# Nanobody variants against a DUF4332 domain-containing protein

Target, a DUF4332 domain-containing protein from Cyanobacteriota: MPSNSIQLRNWPIEQLPGISNQQQQQLKALNIFTTLDLLRMTRSQSARLQLAQQLNSHPKHVNKWSALAKLACLPSVGCQYCGLLLHAGISSPQQLALLPVAQLHAQLKRLHVKLMQRPDLSPDTAQVSQWITEAKQLCS

Starting nanobody, numbered sequentially rather than by an antibody scheme: QLQLVESGGGLVQAGGSMRLSCAASGTISGVLMGWHRQAPGKQRELVAKILGTVTEYDDSVKGRFTISRDNTKNTVYLQMNSLKVEDTAVYYCAALFIDFEVTKYWGQGTQVTVSS

Backbone model:
């Protein structure tokens, strides 16, 4: 299967979890309207530091947003699951591609039980398998 | 623009060992690194990948090959033990970046020849 069969999905920036309304407006003022725009502006550590300075924000927030945007680019992950994956310690498609399905499913199940207030975020094995398959295709 | 330079290839007898090195011109911390190989008349195939401390191997090399890295030297290694004639190939180092696009860098390759 060709390594480029998966197209990176693009989302309006306001669909990423964890960005305040004020921060969304600041990003839009810098012509950052989508998750791919954000990724173009955060390609390097220096770029992330510069953006954080322009937003008067701690660099850790820009790093978090960049990780969420990278995960959301996987079509089956999207903005719906990027936050869950990041909370579980997965911050990139490359990392996701190296995880066994059973291991990630068990990790997310434990995380869901611990949090309890997010039962809608407990994906089944088929969903986890789709995420990893897409990540592997992107990384092949 | 990242440059990758492989070294350490050569001739080795079956059952022997060899270590390949891949020197990168920039930081490899946080980069998905890998080794691929291409035997004459065959397609390039994955041998091993590494990200952080996490590794993945093709079934044909599991237990015989070990991928590792030294981030302070920006170098990735492939330790090849119990070499077989079928391991004969040109070995390529690869680096994969995913941001707003997917970018893959390749080295020039180093020949490994395993004689019986």
């Amino acid at each position: 299967m060709p390594s480029n069969s998966i197209q990176l999905r693009n989302w309006p920036i306001e669909q990423l979890p964890g960005i305040s309304n004020q921060q969304q407006q600041q990003l839009k003022a810098l012509n950052i309207f989508t998750t791919l725009d954000l990724l173009r502006m955060t390609r390097s550590q220096s770029a992330r530091l510069q953006l954080a300075q322009q937003l008067n924000s701690h660099p850790k927030h820009v790093n978090k947003w960049s990780a969420l945007a990278k995960l959301a680019c996987l079509p089956s992950v999207g903005c719906q699951y990027c936050g869950l994956l990041l909370h579980a310690g997965i911050s990139s498609p490359q990392q996701l591609a190296l995880l066994p399905v059973a291991q990630l499913h068990a990790q997310l199940k434990r995380l869901h039980v611990k949090l309890m207030q997010r039962p809608d975020l407990s994906p089944d094995t088929a969903q986890v398998s789709q995420w990893i398959t897409e990540a592997k295709q992107l990384c092949s | 623009q990242l440059q990758l330079v492989e070294s350490g290839g050569g001739l080795v007898q079956a059952g022997g060992s060899m270590r390949l090195s891949c020197a990168a011109s920039g930081t490899i911390s946080g980069v998905l690194m890998g080794w691929h190989r291409q035997a004459p008349g065959k397609q390039r195939e994955l041998v091993a990948k590494i990200l952080g401390t996490v590794t993945e191997y093709d079934d044909s090399v599991k237990g015989r090959f070990t991928i590792s890295r030294d981030n302070t030297k920006n170098t990735v290694y492939l330790q090849m033990n119990s070499l077989k004639v079928e391991d004969t190939a040109v070995y390529y180092c690869a680096a994969l970046f995913i941001d707003f696009e997917v970018t893959k860098y390749w080295g020039q390759g180093t020949q490994v020849t395993v004689s019986s």

All structures and binding outcomes described here were predicted by computer rather than measured.

Trial 1. The edit was L to P at position 96, in the binder's CDR3, where the leucine had rested against target C139. The predicted effect was strongly negative, and the starting sequence remained the working design. The variant could not be placed on the target with confidence. Proline restricts the backbone and lacks an amide hydrogen, so it may have distorted the base of CDR3 as well as removing a hydrophobic contact.

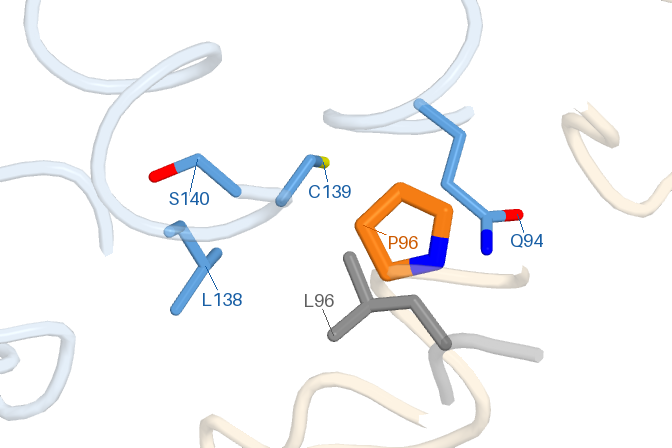
L to P at binder position 96, with the old side chain in gray, the new one in orange, and target Q94, L138, C139 and S140 in blue. In every panel, a dashed line is a polar contact in that particular model; the text goes by what most predictions agree on, which may be fewer bonds.

Trial 2. In CDR1, L to Q at position 32 replaced a leucine that had touched target Q94 and C139. The variant scored far below the working design and was dropped. No reliable binding geometry emerged. The likely difficulty was that a polar amide, which needs hydrogen-bond partners when buried, had taken a place suited to a nonpolar side chain.

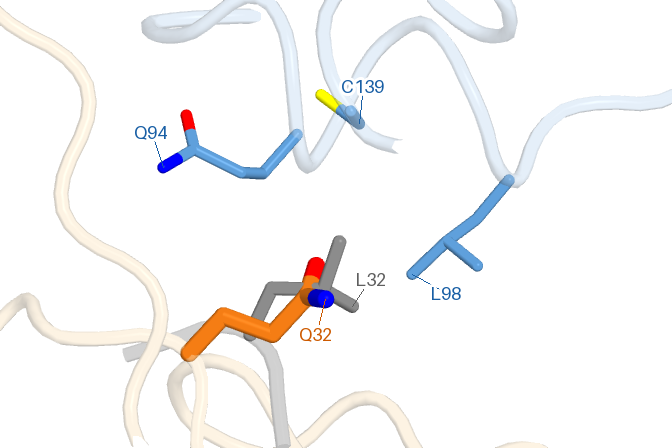
L to Q at binder position 32, shown with target Q94, L98 and C139.

Trial 3. Two CDR3 edits came together: L to N at position 96 and E to P at position 101. Binder L96 had contacted target C139, while binder E101 had only grazed target L8. The pair gave a large predicted loss and was not kept. The arrangement of the complex became uncertain. Either a shorter, polar residue at 96 or a stiffened loop at 101 could have been responsible, and their effects could not be separated.

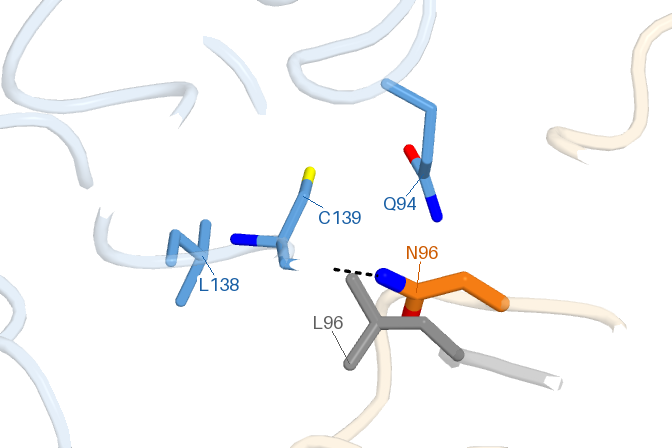
L to N at binder position 96, shown with target Q94, L138 and C139.

Trial 4. The edit was K to L at position 104, in CDR3. The lysine had made only glancing contact with target C139 and S140. The change was predicted to be very harmful and was discarded. It left no dependable model of the complex, and the faint original contacts did not explain so large an effect. One possibility was that the positive charge had been attracted to the end of the modelled target chain at S140.

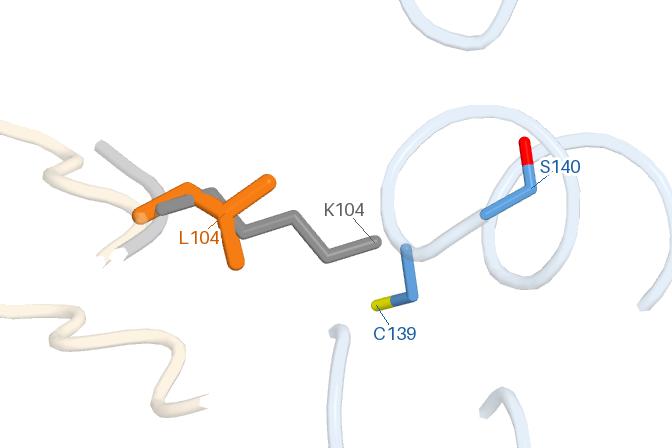
K to L at binder position 104, with the variant overlaid on the earlier design's pose beside target C139 and S140.

Trial 5. In CDR2, E to Y at position 56 replaced a glutamate that had lain against target L98 and formed a salt bridge with target K136. The variant underperformed badly in silico, so the glutamate stayed. Its position on the target was left unresolved. Tyrosine could in principle cover a leucine but cannot supply a negative charge, which pointed to the salt bridge as the important loss, although the ring's bulk may also have mattered.

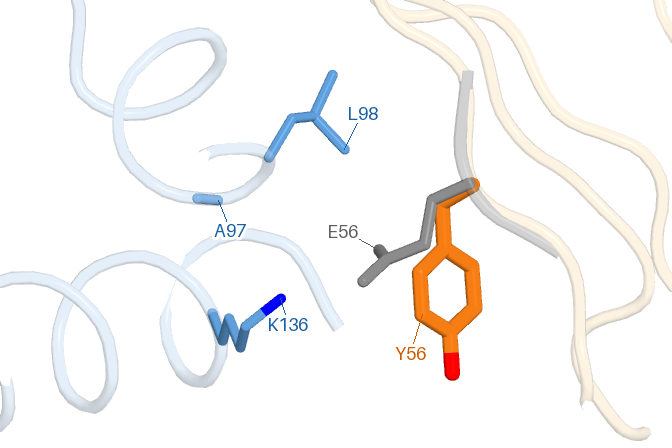
E to Y at binder position 56, with the variant overlaid on the earlier design's pose beside target A97, L98 and K136.

Trial 6. The edit was F to G at position 100, in CDR3, where the phenylalanine had leaned on target R40 and R43. This was a predicted gain, and the variant became the working design. The glycine only brushed target L8, L36, L39 and R40, but contacts appeared elsewhere: binder L96 met target Q94, and binder I98 met target L8. Removing the ring and freeing the backbone probably let these neighboring hydrophobic residues settle more closely.

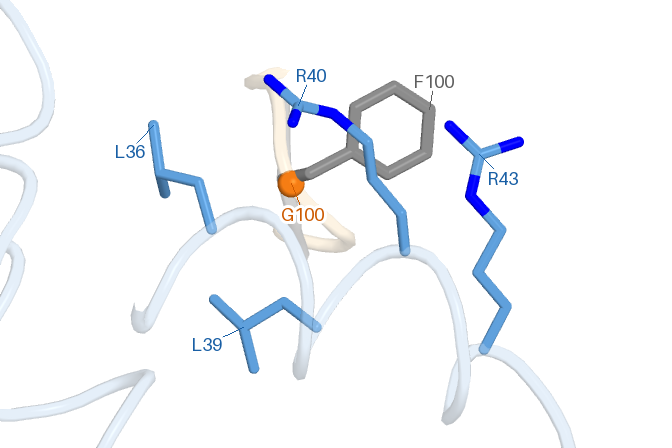
F to G at binder position 100, shown with target L36, L39, R40 and R43.

Trial 7. In CDR1, L to S at position 32 replaced the leucine next to target Q94 and C139. The result was a large predicted loss, and the edit was not carried forward. No trustworthy placement of the binder was obtained. Small serine and longer glutamine had now fared alike, suggesting that this position depended on leucine's hydrophobic bulk.

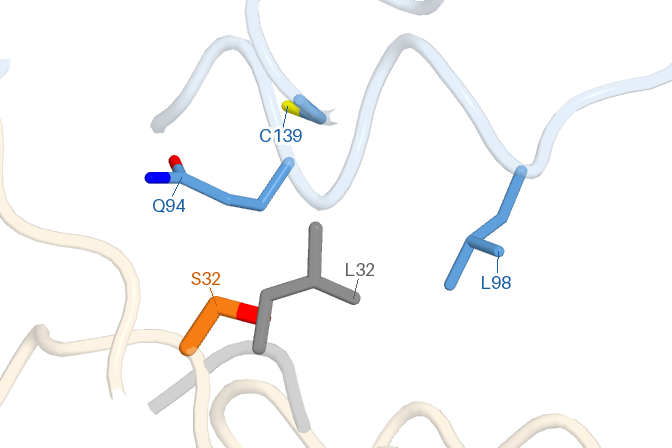
L to S at binder position 32, shown with target Q94, L98 and C139.

Trial 8. The edit was V to L at position 54, in CDR2, where the valine had touched target L98. The variant scored far above the working design and took its place. The new leucine reached both L98 and L99 of the target, while binder L51 gave up its contact with target L98. The extra reach probably allowed one side chain to cover more of this hydrophobic patch.

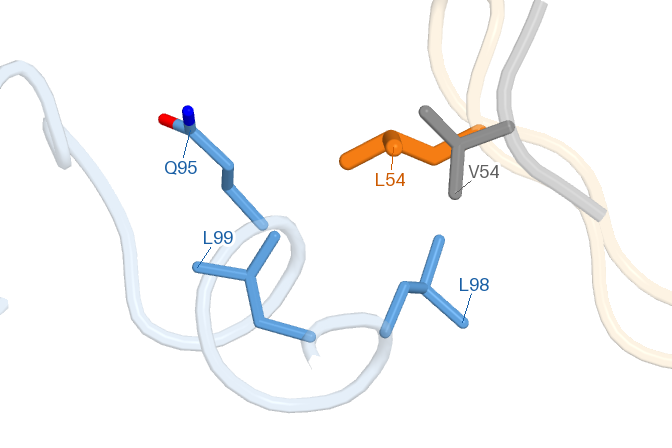
V to L at binder position 54, shown with target Q95, L98 and L99.

Trial 9. K to E at position 104 reversed a charge in CDR3. In the working design, the lysine by now donated a hydrogen bond to the backbone of target S140. The predicted effect was strongly negative, and lysine was retained. The variant had no well-defined bound position. Glutamate cannot donate that bond and may have been repelled by the oxygens at the target's chain end. Together with the leucine result, this suggested a need for a positively charged donor.

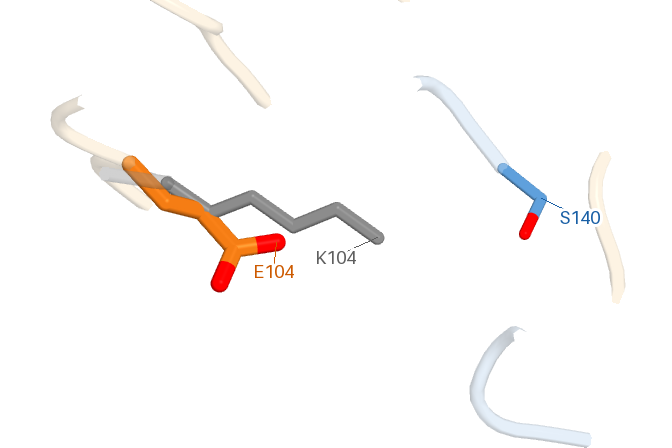
K to E at binder position 104, with the variant overlaid on the earlier design's pose beside target S140.

Trial 10. K to R at position 104 replaced the same lysine, with its hydrogen bond to the backbone of target S140. The edit was predicted to be harmless, scoring about level with the working design, which stayed as it was. Arginine bonded to the backbone of both L138 and S140 on the target. It apparently did the same job as lysine, and the additional bond brought no evident advantage.

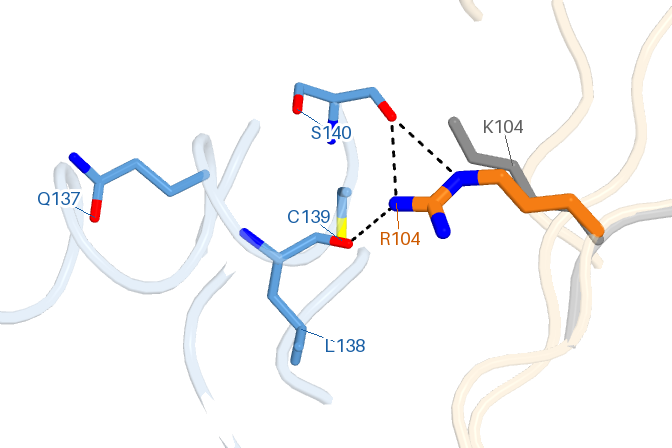
K to R at binder position 104, shown with target Q137, L138, C139 and S140.

Trial 11. In CDR2, L to I at position 54 exchanged the leucine spanning target L98 and L99 for its isomer. The variant underperformed by a wide margin in silico and was set aside. Isoleucine touched target L98 but not L99, and binder L51 returned to target L98, much as with valine. Binder K49 also lost a hydrogen bond to the backbone of target C139. Valine and isoleucine both branch next to the backbone, so leucine's more distant branch was probably what suited this patch.

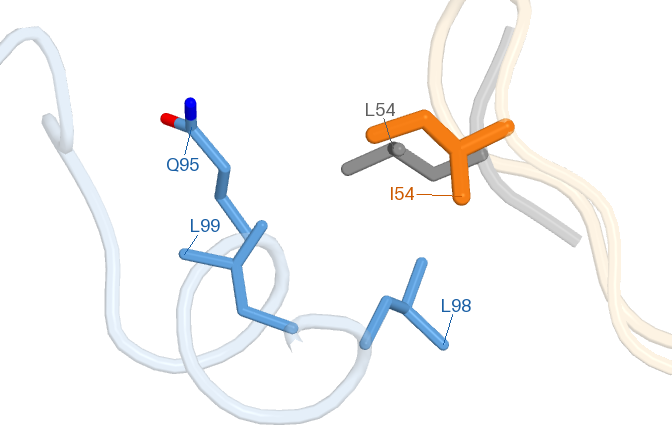
L to I at binder position 54, shown with target Q95, L98 and L99.

Trial 12. Two edits were combined: V to A at position 31 in CDR1 and L to F at position 51 in CDR2. The valine had made no consistent contact with the target, and the leucine had lain against target Q94 and Q95. The pair was predicted to be helpful, and both edits entered the working design. The alanine likewise had no regular partner, and the phenylalanine touched the same glutamines. The backbone of binder G30 gained a hydrogen bond to target Q94, while binder L96 stopped packing against that residue. A flat ring may have covered the glutamines better, or the smaller alanine may have let CDR1 shift, but neither edit was tested alone.

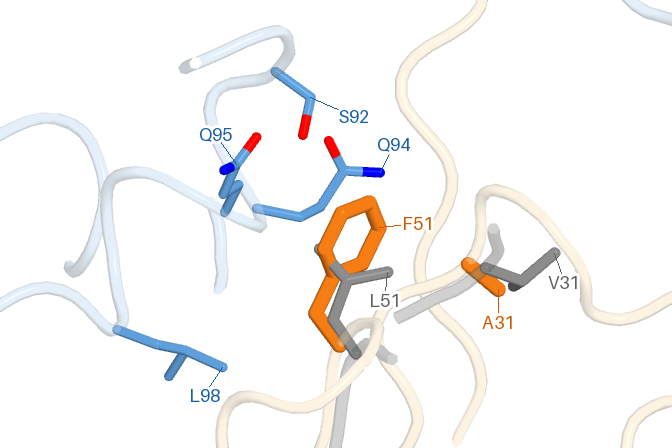
L to F at binder position 51 and V to A at position 31, shown with target S92, Q94, Q95 and L98.

Trial 13. The edits, both in CDR3, were F to M at position 97 and D to N at position 99. The phenylalanine had only skimmed target Q94, while the aspartate had rested on target R43 and hydrogen-bonded to it through its own backbone. The predicted effect was roughly neutral, and neither edit was adopted. Methionine was just as marginal at target Q94, and asparagine stayed against target R43 without the hydrogen bond. Unless the edits offset each other, neither that bond nor the negative charge at 99 seemed essential.

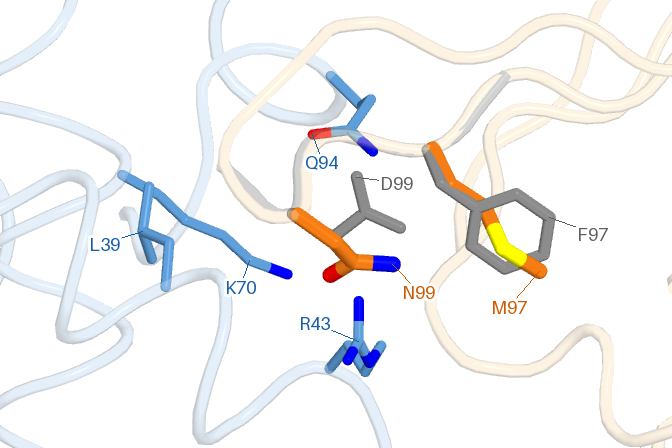
D to N at binder position 99 and F to M at position 97, shown with target L39, R43, K70 and Q94.

Trial 14. The edit was L to F at position 96, in CDR3. The leucine had touched target C139, and its backbone had formed a hydrogen bond with target Q94. The variant scored below the working design and was not kept. Phenylalanine preserved the contact with target C139 but not the hydrogen bond, perhaps because the larger ring displaced the backbone. The predicted loss was milder than in the earlier variants carrying proline or asparagine here, consistent with a hydrophobic site sized for leucine.

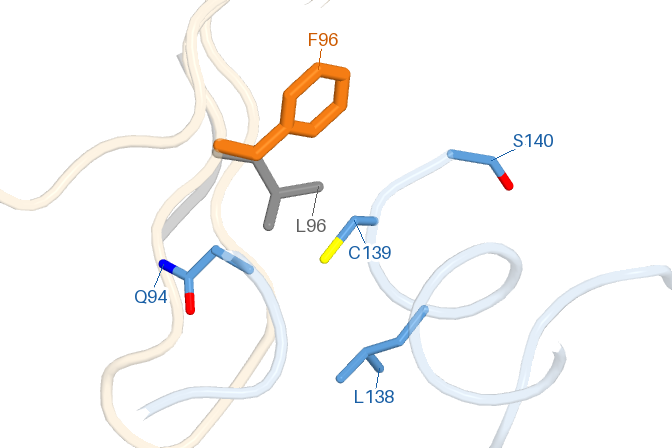
L to F at binder position 96, shown with target Q94, L138, C139 and S140.

Trial 15. E to K at position 56 in CDR2 was paired with K to A at position 104 in CDR3. The glutamate had touched target L98 and formed the salt bridge with target K136, and the original lysine had bonded to the backbone of target S140. The combination was predicted to be very harmful, leaving the working design unchanged. The complex could not be modelled reliably. The first edit probably set two positive charges face to face and the second removed a hydrogen-bond donor, so either could have caused the loss.

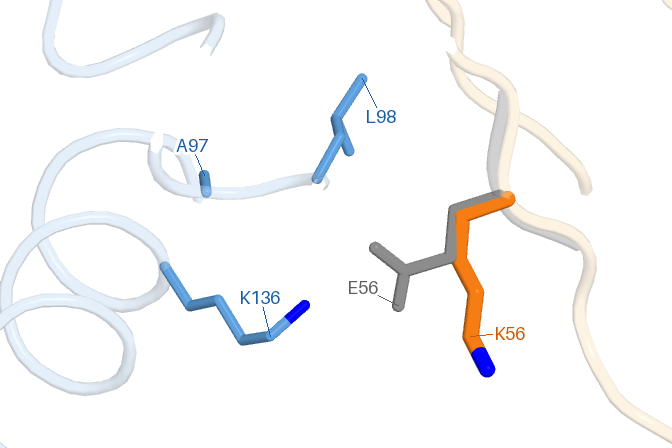
E to K at binder position 56, with the variant overlaid on the earlier design's pose beside target A97, L98 and K136.

The best design overall came from trial 12. It carried V to A at position 31, L to F at position 51, V to L at position 54 and F to G at position 100. It far outperformed the starting nanobody in silico, and its interface was predicted with confidence.

Final sequence: QLQLVESGGGLVQAGGSMRLSCAASGTISGALMGWHRQAPGKQRELVAKIFGTLTEYDDSVKGRFTISRDNTKNTVYLQMNSLKVEDTAVYYCAALFIDGEVTKYWGQGTQVTVSS

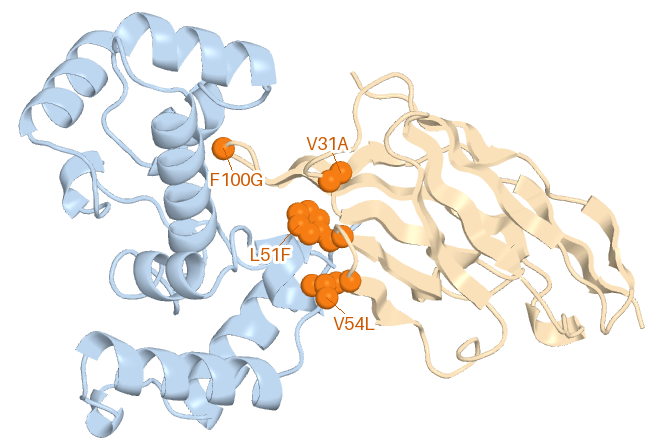
The whole final complex, with the target in pale blue, the binder in pale orange and the side chains that differ from the start as orange spheres.

Against this target, the predictions favored well-fitted hydrophobic side chains over target L98, L99 and C139. Leucine was preferred at binder positions 32, 54 and 96, and at 54 it was the only residue tried that reached target L99. Binder K49, I98 and V102 also contacted the target but were never varied. Around target Q94 and Q95, binder F51 and A31 were favored as a pair, and in the final design the backbones of binder G30 and L96 both bonded to target Q94.

The predictions also favored keeping two charges on the binder: glutamate at 56, opposite target K136, and lysine or arginine at 104, beside the backbone of target S140. Near target R43, which formed a salt bridge with binder E101 in the final design, CDR3 appeared more tolerant, accepting the paired edits at 97 and 99 and doing better with glycine than phenylalanine at 100. The predictions argued against polar residues at 32, valine or isoleucine at 54, proline or a large ring at 96, and removing or reversing the charge at 56 or 104.